Shaping a minibinder for an MmcQ/YjbR family protein

A binder for this site must cover exposed aromatic and aliphatic side chains while accommodating the charged groups among them, which are costly to take out of water. The target is an MmcQ/YjbR family DNA-binding protein from Desulfovibrionaceae, and the starting binder is a helical protein of 75 residues. All structures and mutation effects here come from computation, not from experiment.

Target sequence: MPTRDELFAYVKATFGTEPDYPWPQEPEYAVLRHADNGKWYGIVMSVPLSKLGLPGKGNVEIINVKSAQVLDMLLYGDPGILPAYHMNKKHWITILLESGFAEKELRDLLMESYRLTQRRKKRVPSEQLSSRSEPLEK

Starting binder: MTNEEKIEKIINIVKDYDVADVAKLLVEGLTKQDLSREKIREIVKRYLGYSKELTEENLEEIADLSYEIQEESKQ

Structure prediction before any mutation:
């Protein structure tokens, strides 16, 4: 699992963005947002385990990311995925950075969040977006 | 107005907009700071101002309510 610094290096290399710190007296809270439109695609925080409903003492690093599949992600049952901490639970999930959650899966979820928040392209009419499945075999 | 009513007013300003997802988090953090009204206004505009739906007057109101909550929380 990446450290906070490794995660920031990754988003700089991949998305061209650096963390912002909108709360001057809370330097542990970082915001990842698009350079062109300013929308937020990730929020990195250090949060007490008790505030996440988890056993143990001390803090854990988390990232909140936007997801189009929040219920599906939570029902999947990965212990590194939680309902969003302090954000709209319909649109965001919390990922524990110090969990067994795979780094590749984190990168995939970051890419989804980035795409969901980037400047919207003109939609293609659904008739042009053929998604026809193969007919049932029998 | 109570702090609860001020928070509810902020939520109503931003509801049904993309910024609603992050506005609550931003404001809750700002009310725990010790910042001037001018600084809070700058931060709110910087971090919520990307919205096409929020007017400049909306952003000022969010900032003013946030500042008032900050000041009342010091009591």
């Amino acid at each position: 699992m990446p450290t906070r610094d490794e995660l920031f290096a990754y988003v700089k290399a991949t998305f061209g963005t650096e963390p912002d710190y909108p709360w001057p007296q809370e330097p542990e809270y970082a915001v990842l947002r698009h350079a062109d439109n300013g929308k937020w695609y990730g929020i990195v925080m250090s949060v007490p385990l008790s505030k996440l409903g988890l056993p143990g003492k001390g803090n854990v690093e988390i990232i909140n990311v936007k997801s189009a599949q929040v219920l599906d992600m939570l029902l999947y049952g990965d212990p590194g995925i939680l309902p969003a901490y302090h954000m709209n639970k319909k649109h965001w999930i919390t990922i524990l950075l110090e969990s067994g959650f795979a780094e590749k899966e984190l990168r995939d979820l970051l890419m989804e969040s980035y795409r969901l928040t980037q400047r919207r392209k003109k939609r293609v009419p659904s008739e042009q977006l053929s998604s026809r499945s193969e007919p049932l075999e029998k | 107005m109570t702090n609860e009513e001020k928070i509810e007013k902020i939520i109503n300003i931003v509801k049904d907009y993309d910024v609603a997802d992050v506005a609550k988090l931003l404001v809750e953090g700002l009310t725990k700071q010790d910042l001037s009204r001018e600084k809070i206004r700058e931060i709110v505009k910087r971090y919520l101002g990307y919205s096409k739906e929020l007017t400049e007057e909306n952003l000022e109101e969010i900032a003013d309510l946030s500042y008032e909550i900050q000041e009342e929380s010091k009591q």

Mutations always refer to the binder. Each design is made from, and compared with, the best design so far.

What happens with Leu26→Tyr/Gln33→Glu, in helix 2 and the following loop?

Result: Binding is predicted to weaken greatly. Both original residues lie against target Trp23, and Gln33 hydrogen-bonds to the backbone of target Gln25. No reliable complex emerges, so crowding by tyrosine and glutamate's inability to donate that bond remain only possible causes.

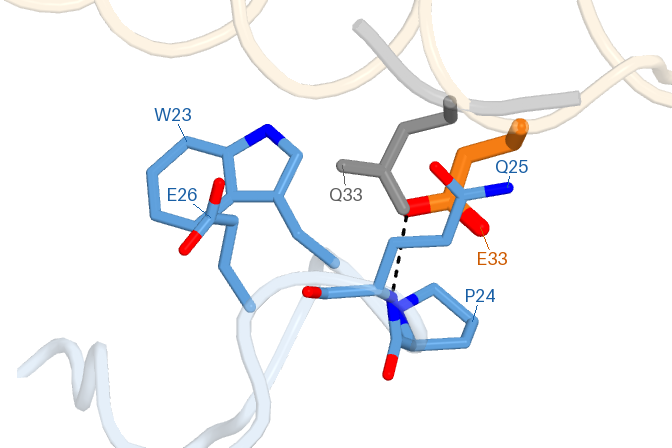
Gln33→Glu beside target Trp23 and Gln25, with the old side chain gray, the new one orange and target residues blue. These views use one predicted model apiece and draw its polar contacts as dashes; the text counts only contacts that most of the models share.

How does Gly29→Pro/Lys39→Glu, in helices 2 and 3, fare?

Result: The pair is predicted to weaken binding. Proline rests on target Trp23, which glycine only grazes, while binder position 39 makes no lasting contact either way. Strain from proline in a helix may outweigh the added packing.

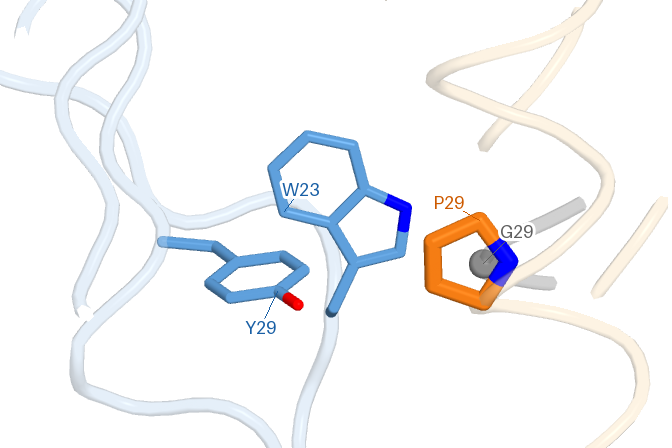
Gly29→Pro near target Trp23 and Tyr29.

What follows from Asp21→Leu/Tyr50→Gln, in helix 2 and the loop after helix 3?

Result: Predicted binding weakens sharply, and the binder's placement becomes uncertain. Leucine cannot reproduce Asp21's salt bridge to target Lys66 or its hydrogen bonds to Asn88, His91 and Trp92. Glutamine lacks the ring that covers target Gly38, Lys39 and Trp40. Either loss could be responsible.

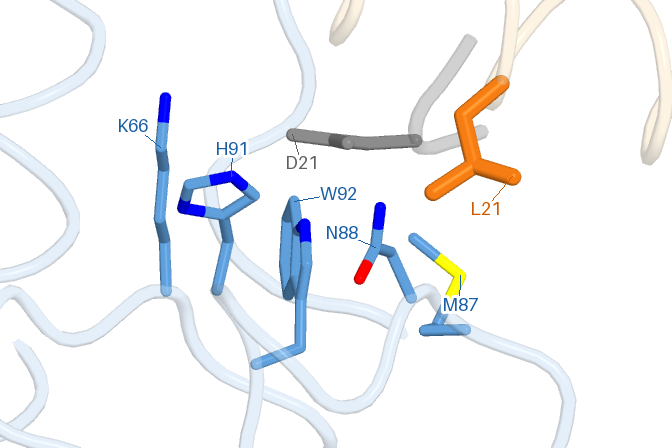
Asp21→Leu among target Lys66, Asn88, His91 and Trp92.

What does Ile11→Met/Lys24→Glu/Glu28→Phe/Tyr47→Gln do across the first three helices?

Result: It is predicted to strengthen binding, and all four mutations are carried forward. Glu24 gains contact with target His86, and Phe28 lies against Tyr85 and His86, where glutamate scarcely reached. Gln47 trades some of tyrosine's packing for hydrogen bonds to target Asp20, Arg33 and Trp40. Met11, like isoleucine, stays off the interface. A ring beside rings and an amide among polar groups both seem suitable, but their contributions cannot be separated.

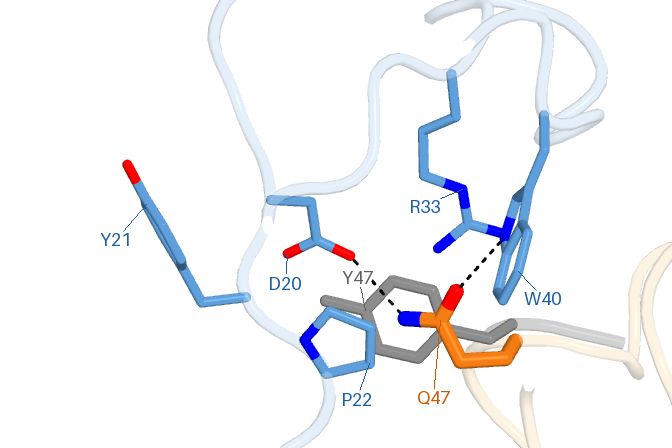
Tyr47→Gln beside target Asp20, Arg33 and Trp40.

Does Glu60→Asp/Ser73→Asn, in helix 4, make a difference?

Result: Modelled binding strengthens, making this the best design so far, and both mutations are kept. Neither position has a lasting contact with the target before or after, so the contacts do not explain the gain.

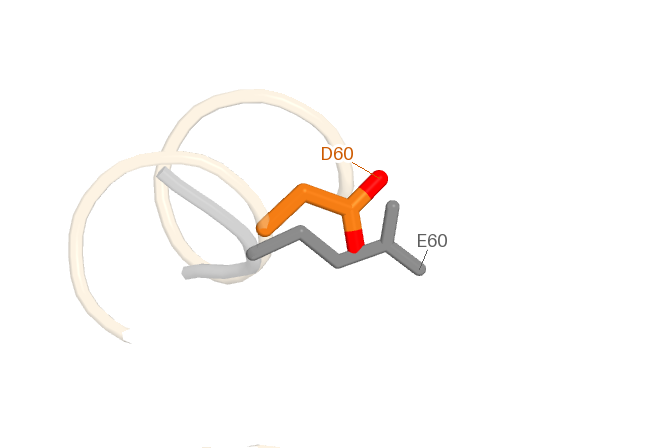
Glu60→Asp, with no target residue near enough to draw.

How does Gly29→Pro/Arg37→Lys, in helices 2 and 3, compare?

Result: Weaker binding is predicted. Proline reaches target Trp23 and Tyr29, but binder Leu25 loses its contact with Trp23, suggesting that proline disturbs the neighboring packing. Binder position 37 remains off the interface.

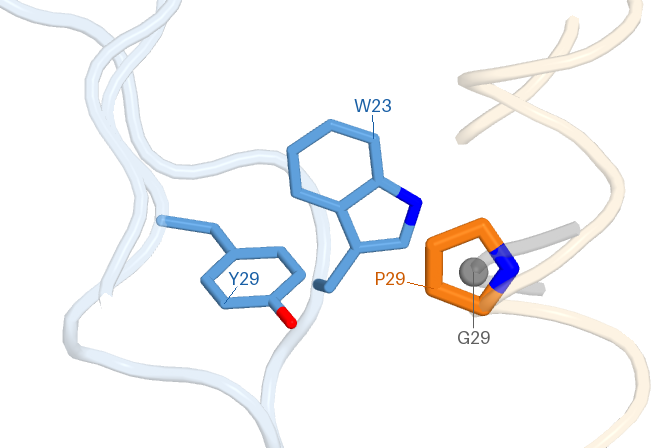
Gly29→Pro with target Trp23 and Tyr29.

What is the effect of Glu24→Thr/Tyr50→Asp, in helix 2 and the loop after helix 3?

Result: These mutations are predicted to weaken binding greatly. Threonine keeps little of glutamate's contact with target His86. Asp50 forms a salt bridge with target Arg33 but gives up tyrosine's packing on Asn37, Gly38 and Lys39. The new charge pair apparently cannot repay the lost surface contact.

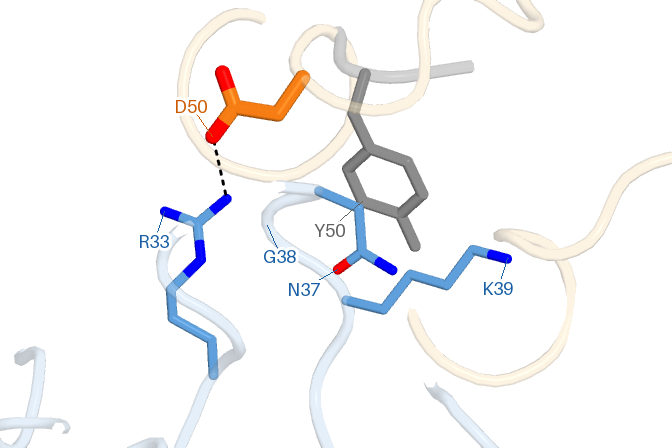
Tyr50→Asp near target Arg33, Asn37, Gly38 and Lys39.

What about Leu25→Ile/Leu30→Gly, both in helix 2?

Result: Computed binding is much weaker, with no dependable bound structure. Leu25 normally nestles among target Trp23, Trp40, Ile43, Met45, His86 and Met87, while Leu30 covers Trp23. Isoleucine's branching near the backbone may fit poorly, and glycine removes a nonpolar side chain and may loosen the helix.

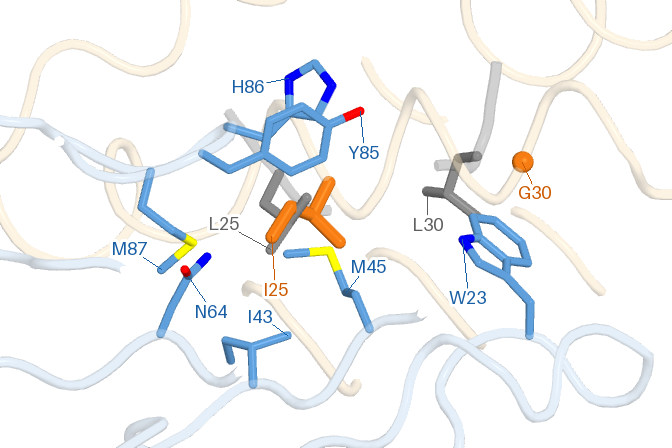
Leu25→Ile/Leu30→Gly among target Trp23, Ile43, Met45 and Met87.

Where does Phe28→Asn/Gln33→Lys/Ile43→Phe/Gln47→Ile, spanning helices 2 and 3, lead?

Result: A large weakening is predicted, and the binder cannot be placed reliably. Asparagine removes the ring lying on target His86, lysine puts charge near Trp23, and phenylalanine adds bulk by Pro22 and Pro24. Ile47 cannot form glutamine's side-chain hydrogen bonds. Any of these may contribute.

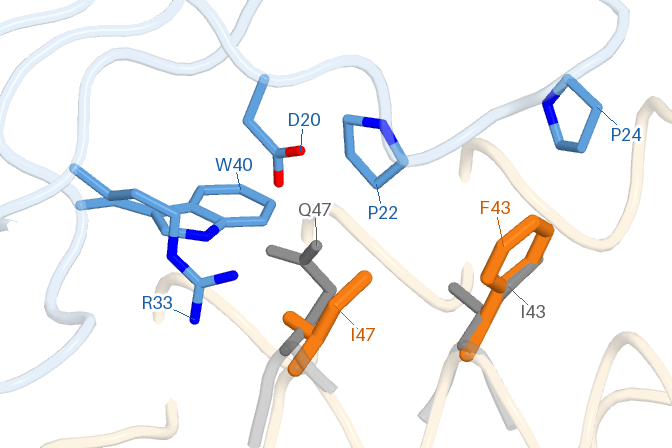
Gln47→Ile/Ile43→Phe, overlaid on the earlier design's pose, near target Asp20, Pro22, Pro24 and Arg33.

How does Gly29→Pro/Lys39→Glu behave in the present binder?

Result: Again it is predicted to weaken binding. Proline meets target Trp23 and Tyr29, while binder Leu25 and Gln33 both lose their packing on Trp23. Glu39 loses lysine's faint contact with target Pro24. Proline is the likely common cause across these designs, although it is never tested alone.

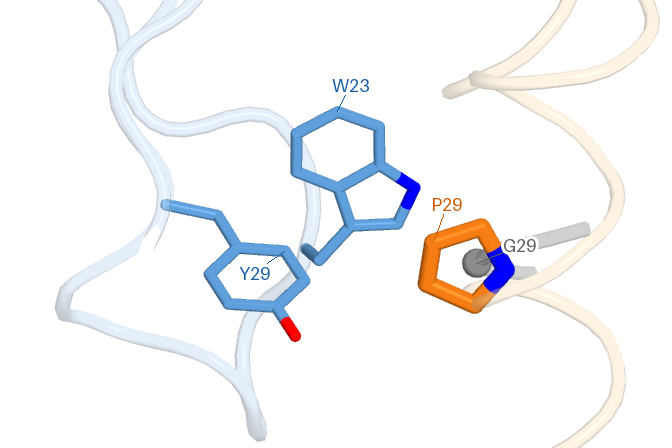
Gly29→Pro next to target Trp23 and Tyr29.

What comes of Asp21→Trp/Val22→Met/Phe28→Ser/Arg46→Asn, in helices 2 and 3?

Result: Binding is expected to be far weaker, and no trustworthy complex is found. The mutations remove the charges that pair Asp21 with target Lys66 and Arg46 with target Asp20, along with Phe28's ring. Larger residues at 21 and 22 may also crowd target Trp92, Trp40 and Met87.

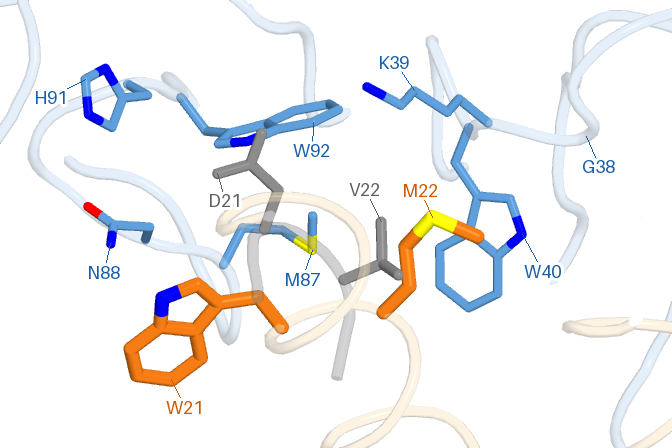
Asp21→Trp/Val22→Met near target Trp40, Met87 and Trp92.

And Glu24→Lys/Phe28→Glu/Gln47→Tyr/Ser66→Thr, which restores three starting residues and alters helix 4?

Result: Predicted binding weakens greatly, leaving the bound arrangement unresolved. The design replaces the side chains that contact target His86 and the amide bonded to Asp20, Arg33 and Trp40. Those reversals seem likelier causes than changing binder Ser66, which lies off the interface.

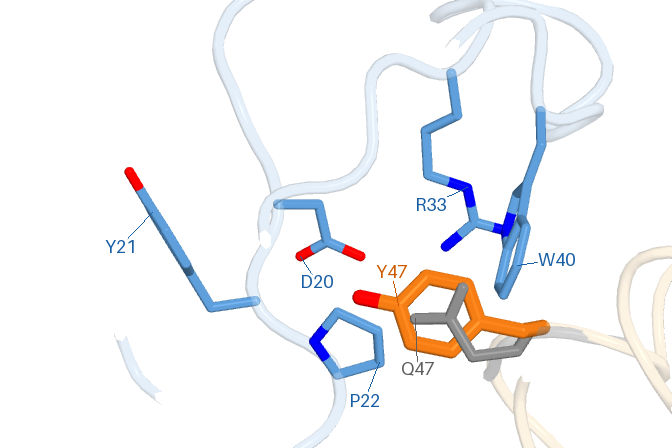
Gln47→Tyr, overlaid on the earlier design's pose, beside target Asp20, Arg33 and Trp40.

What happens when Gln33→Ser/Gln47→Thr shortens two polar side chains?

Result: The change is predicted to weaken binding substantially. Ser33 only brushes target Gln25, losing the hydrogen bond there and the packing on Trp23. Thr47 touches target Trp40 but makes none of glutamine's hydrogen bonds. Reach appears to matter as well as polarity, and a new salt bridge from binder Lys32 to target Glu26 does not compensate.

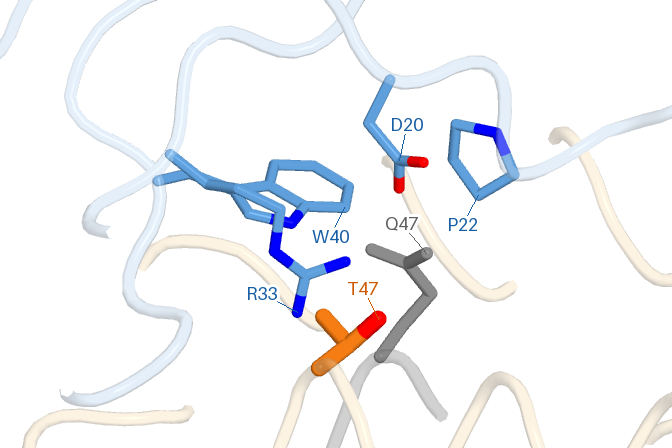
Gln47→Thr near target Asp20, Arg33 and Trp40.

How does Glu24→Ile/Leu25→Arg/Leu26→Val/Gln33→Leu, in helix 2 and its following loop, perform?

Result: Much weaker binding is computed, without a credible bound structure. Arginine would bring charge into Leu25's largely nonpolar pocket, and valine may fall short of target Trp23 and Trp40. The polar side chains facing target His86 and Gln25 also disappear.

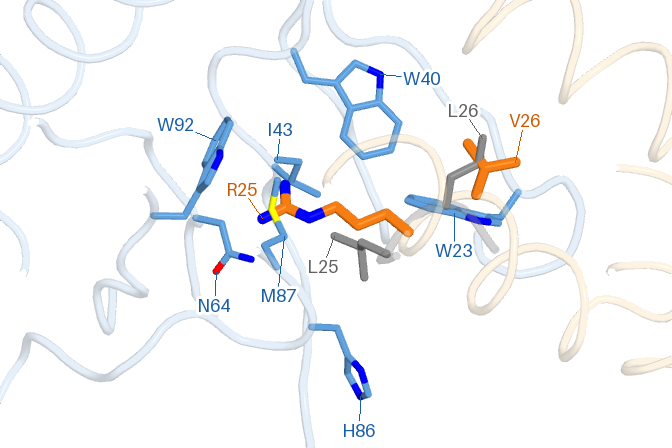
Leu25→Arg/Leu26→Val, overlaid on the earlier design's pose, among target Trp23, Trp40, Ile43 and Met87.

What does Ile43→Met/Tyr50→Ala do in helix 3 and the loop beyond?

Result: It is predicted to weaken binding. Methionine preserves isoleucine's contacts with target Pro22 and Pro24, whereas alanine hardly reaches the target loop from Asn37 to Lys39 that tyrosine covers. The missing ring is the more plausible cause.

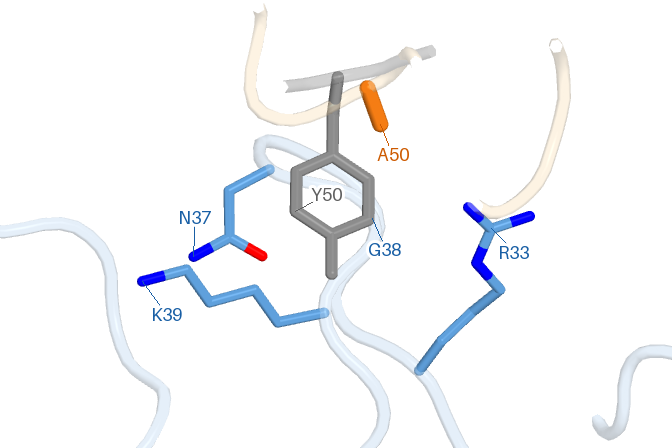
Tyr50→Ala beside target Arg33, Asn37, Gly38 and Lys39.

How does the binder respond to Asp18→Ser/Leu25→Lys/Arg46→Met/Gln47→Arg, in helices 2 and 3?

Result: Modelled binding weakens severely, and its geometry is uncertain. Ser18 and Met46 cannot keep the salt bridges to target Lys39 and Asp20, respectively. Lys25 would bury a charge, and Arg47 may be repelled by target Arg33.

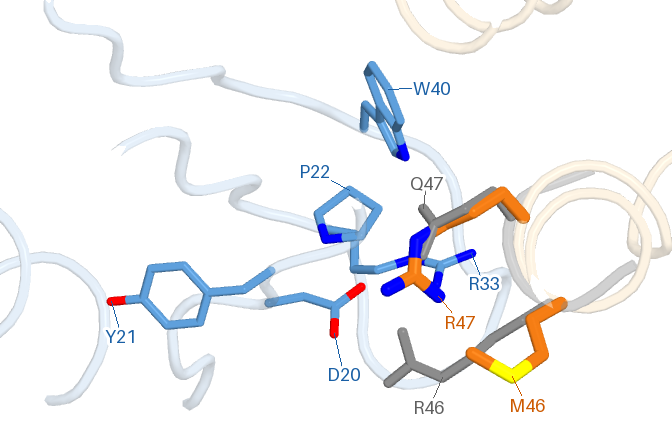
Gln47→Arg/Arg46→Met, overlaid on the earlier design's pose, near target Asp20, Arg33 and Trp40.

What is the effect of Asp18→Gly/Leu25→Phe/Gln33→Leu/Gln47→Ile, from helix 2 through helix 3?

Result: Binding is predicted to weaken greatly, with no reliable placement of the binder. The design removes the charge paired with target Lys39 and both glutamines' hydrogen-bonding amides, while phenylalanine may overfill the pocket by target Ile43 and Met45. Their separate effects are unknown.

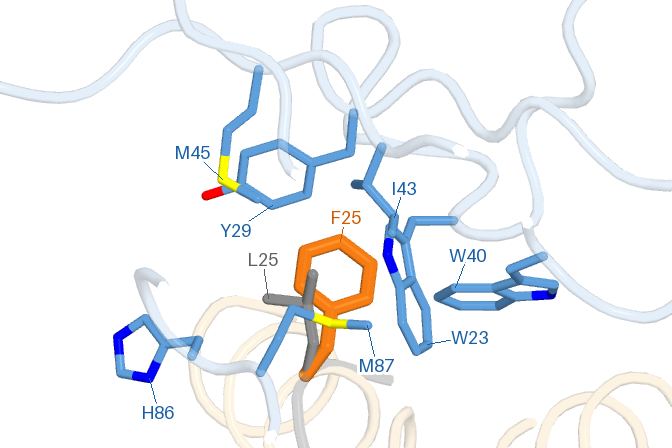
Leu25→Phe among target Trp23, Trp40, Ile43 and Met45.

The best design overall carries Ile11→Met/Lys24→Glu/Glu28→Phe/Tyr47→Gln/Glu60→Asp/Ser73→Asn. Its interface is modelled with confidence, and it is predicted to bind much more strongly than the starting binder.

Final binder: MTNEEKIEKIMNIVKDYDVADVAELLVFGLTKQDLSREKIREIVKRQLGYSKELTEENLDEIADLSYEIQEENKQ

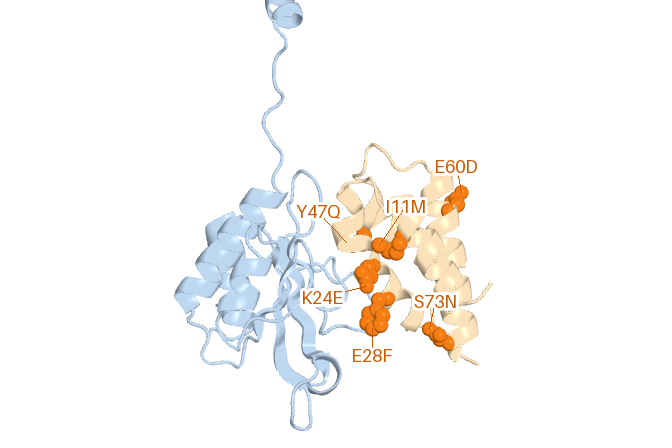
The final complex, with the target pale blue, the binder pale orange and side chains that differ from the start as orange spheres.

The predictions favor a nonpolar face on helix 2, with Leu25 in the pocket around target Ile43, Met45 and Met87, and Val22, Leu26 and Leu30 covering target Trp40 and Trp23. Around it, they favor Glu24 and Phe28 against target His86, an aliphatic residue at 43 against Pro22 and Pro24, and a ring at 50 over the target's Asn37 to Lys39 loop. The favored polar pairings join binder Asp18, Asp21 and Arg46 to target Lys39, Lys66 and Asp20, respectively, while glutamines at 33 and 47 supply hydrogen bonds at sufficient reach.

Because mutations come in groups, single-position preferences remain inferences. With that limit, the predictions argue against proline at 29, charge or altered shape at 25, shorter or nonpolar replacements at 33 and 47, and removal of the salt bridges or the rings at 28 and 50.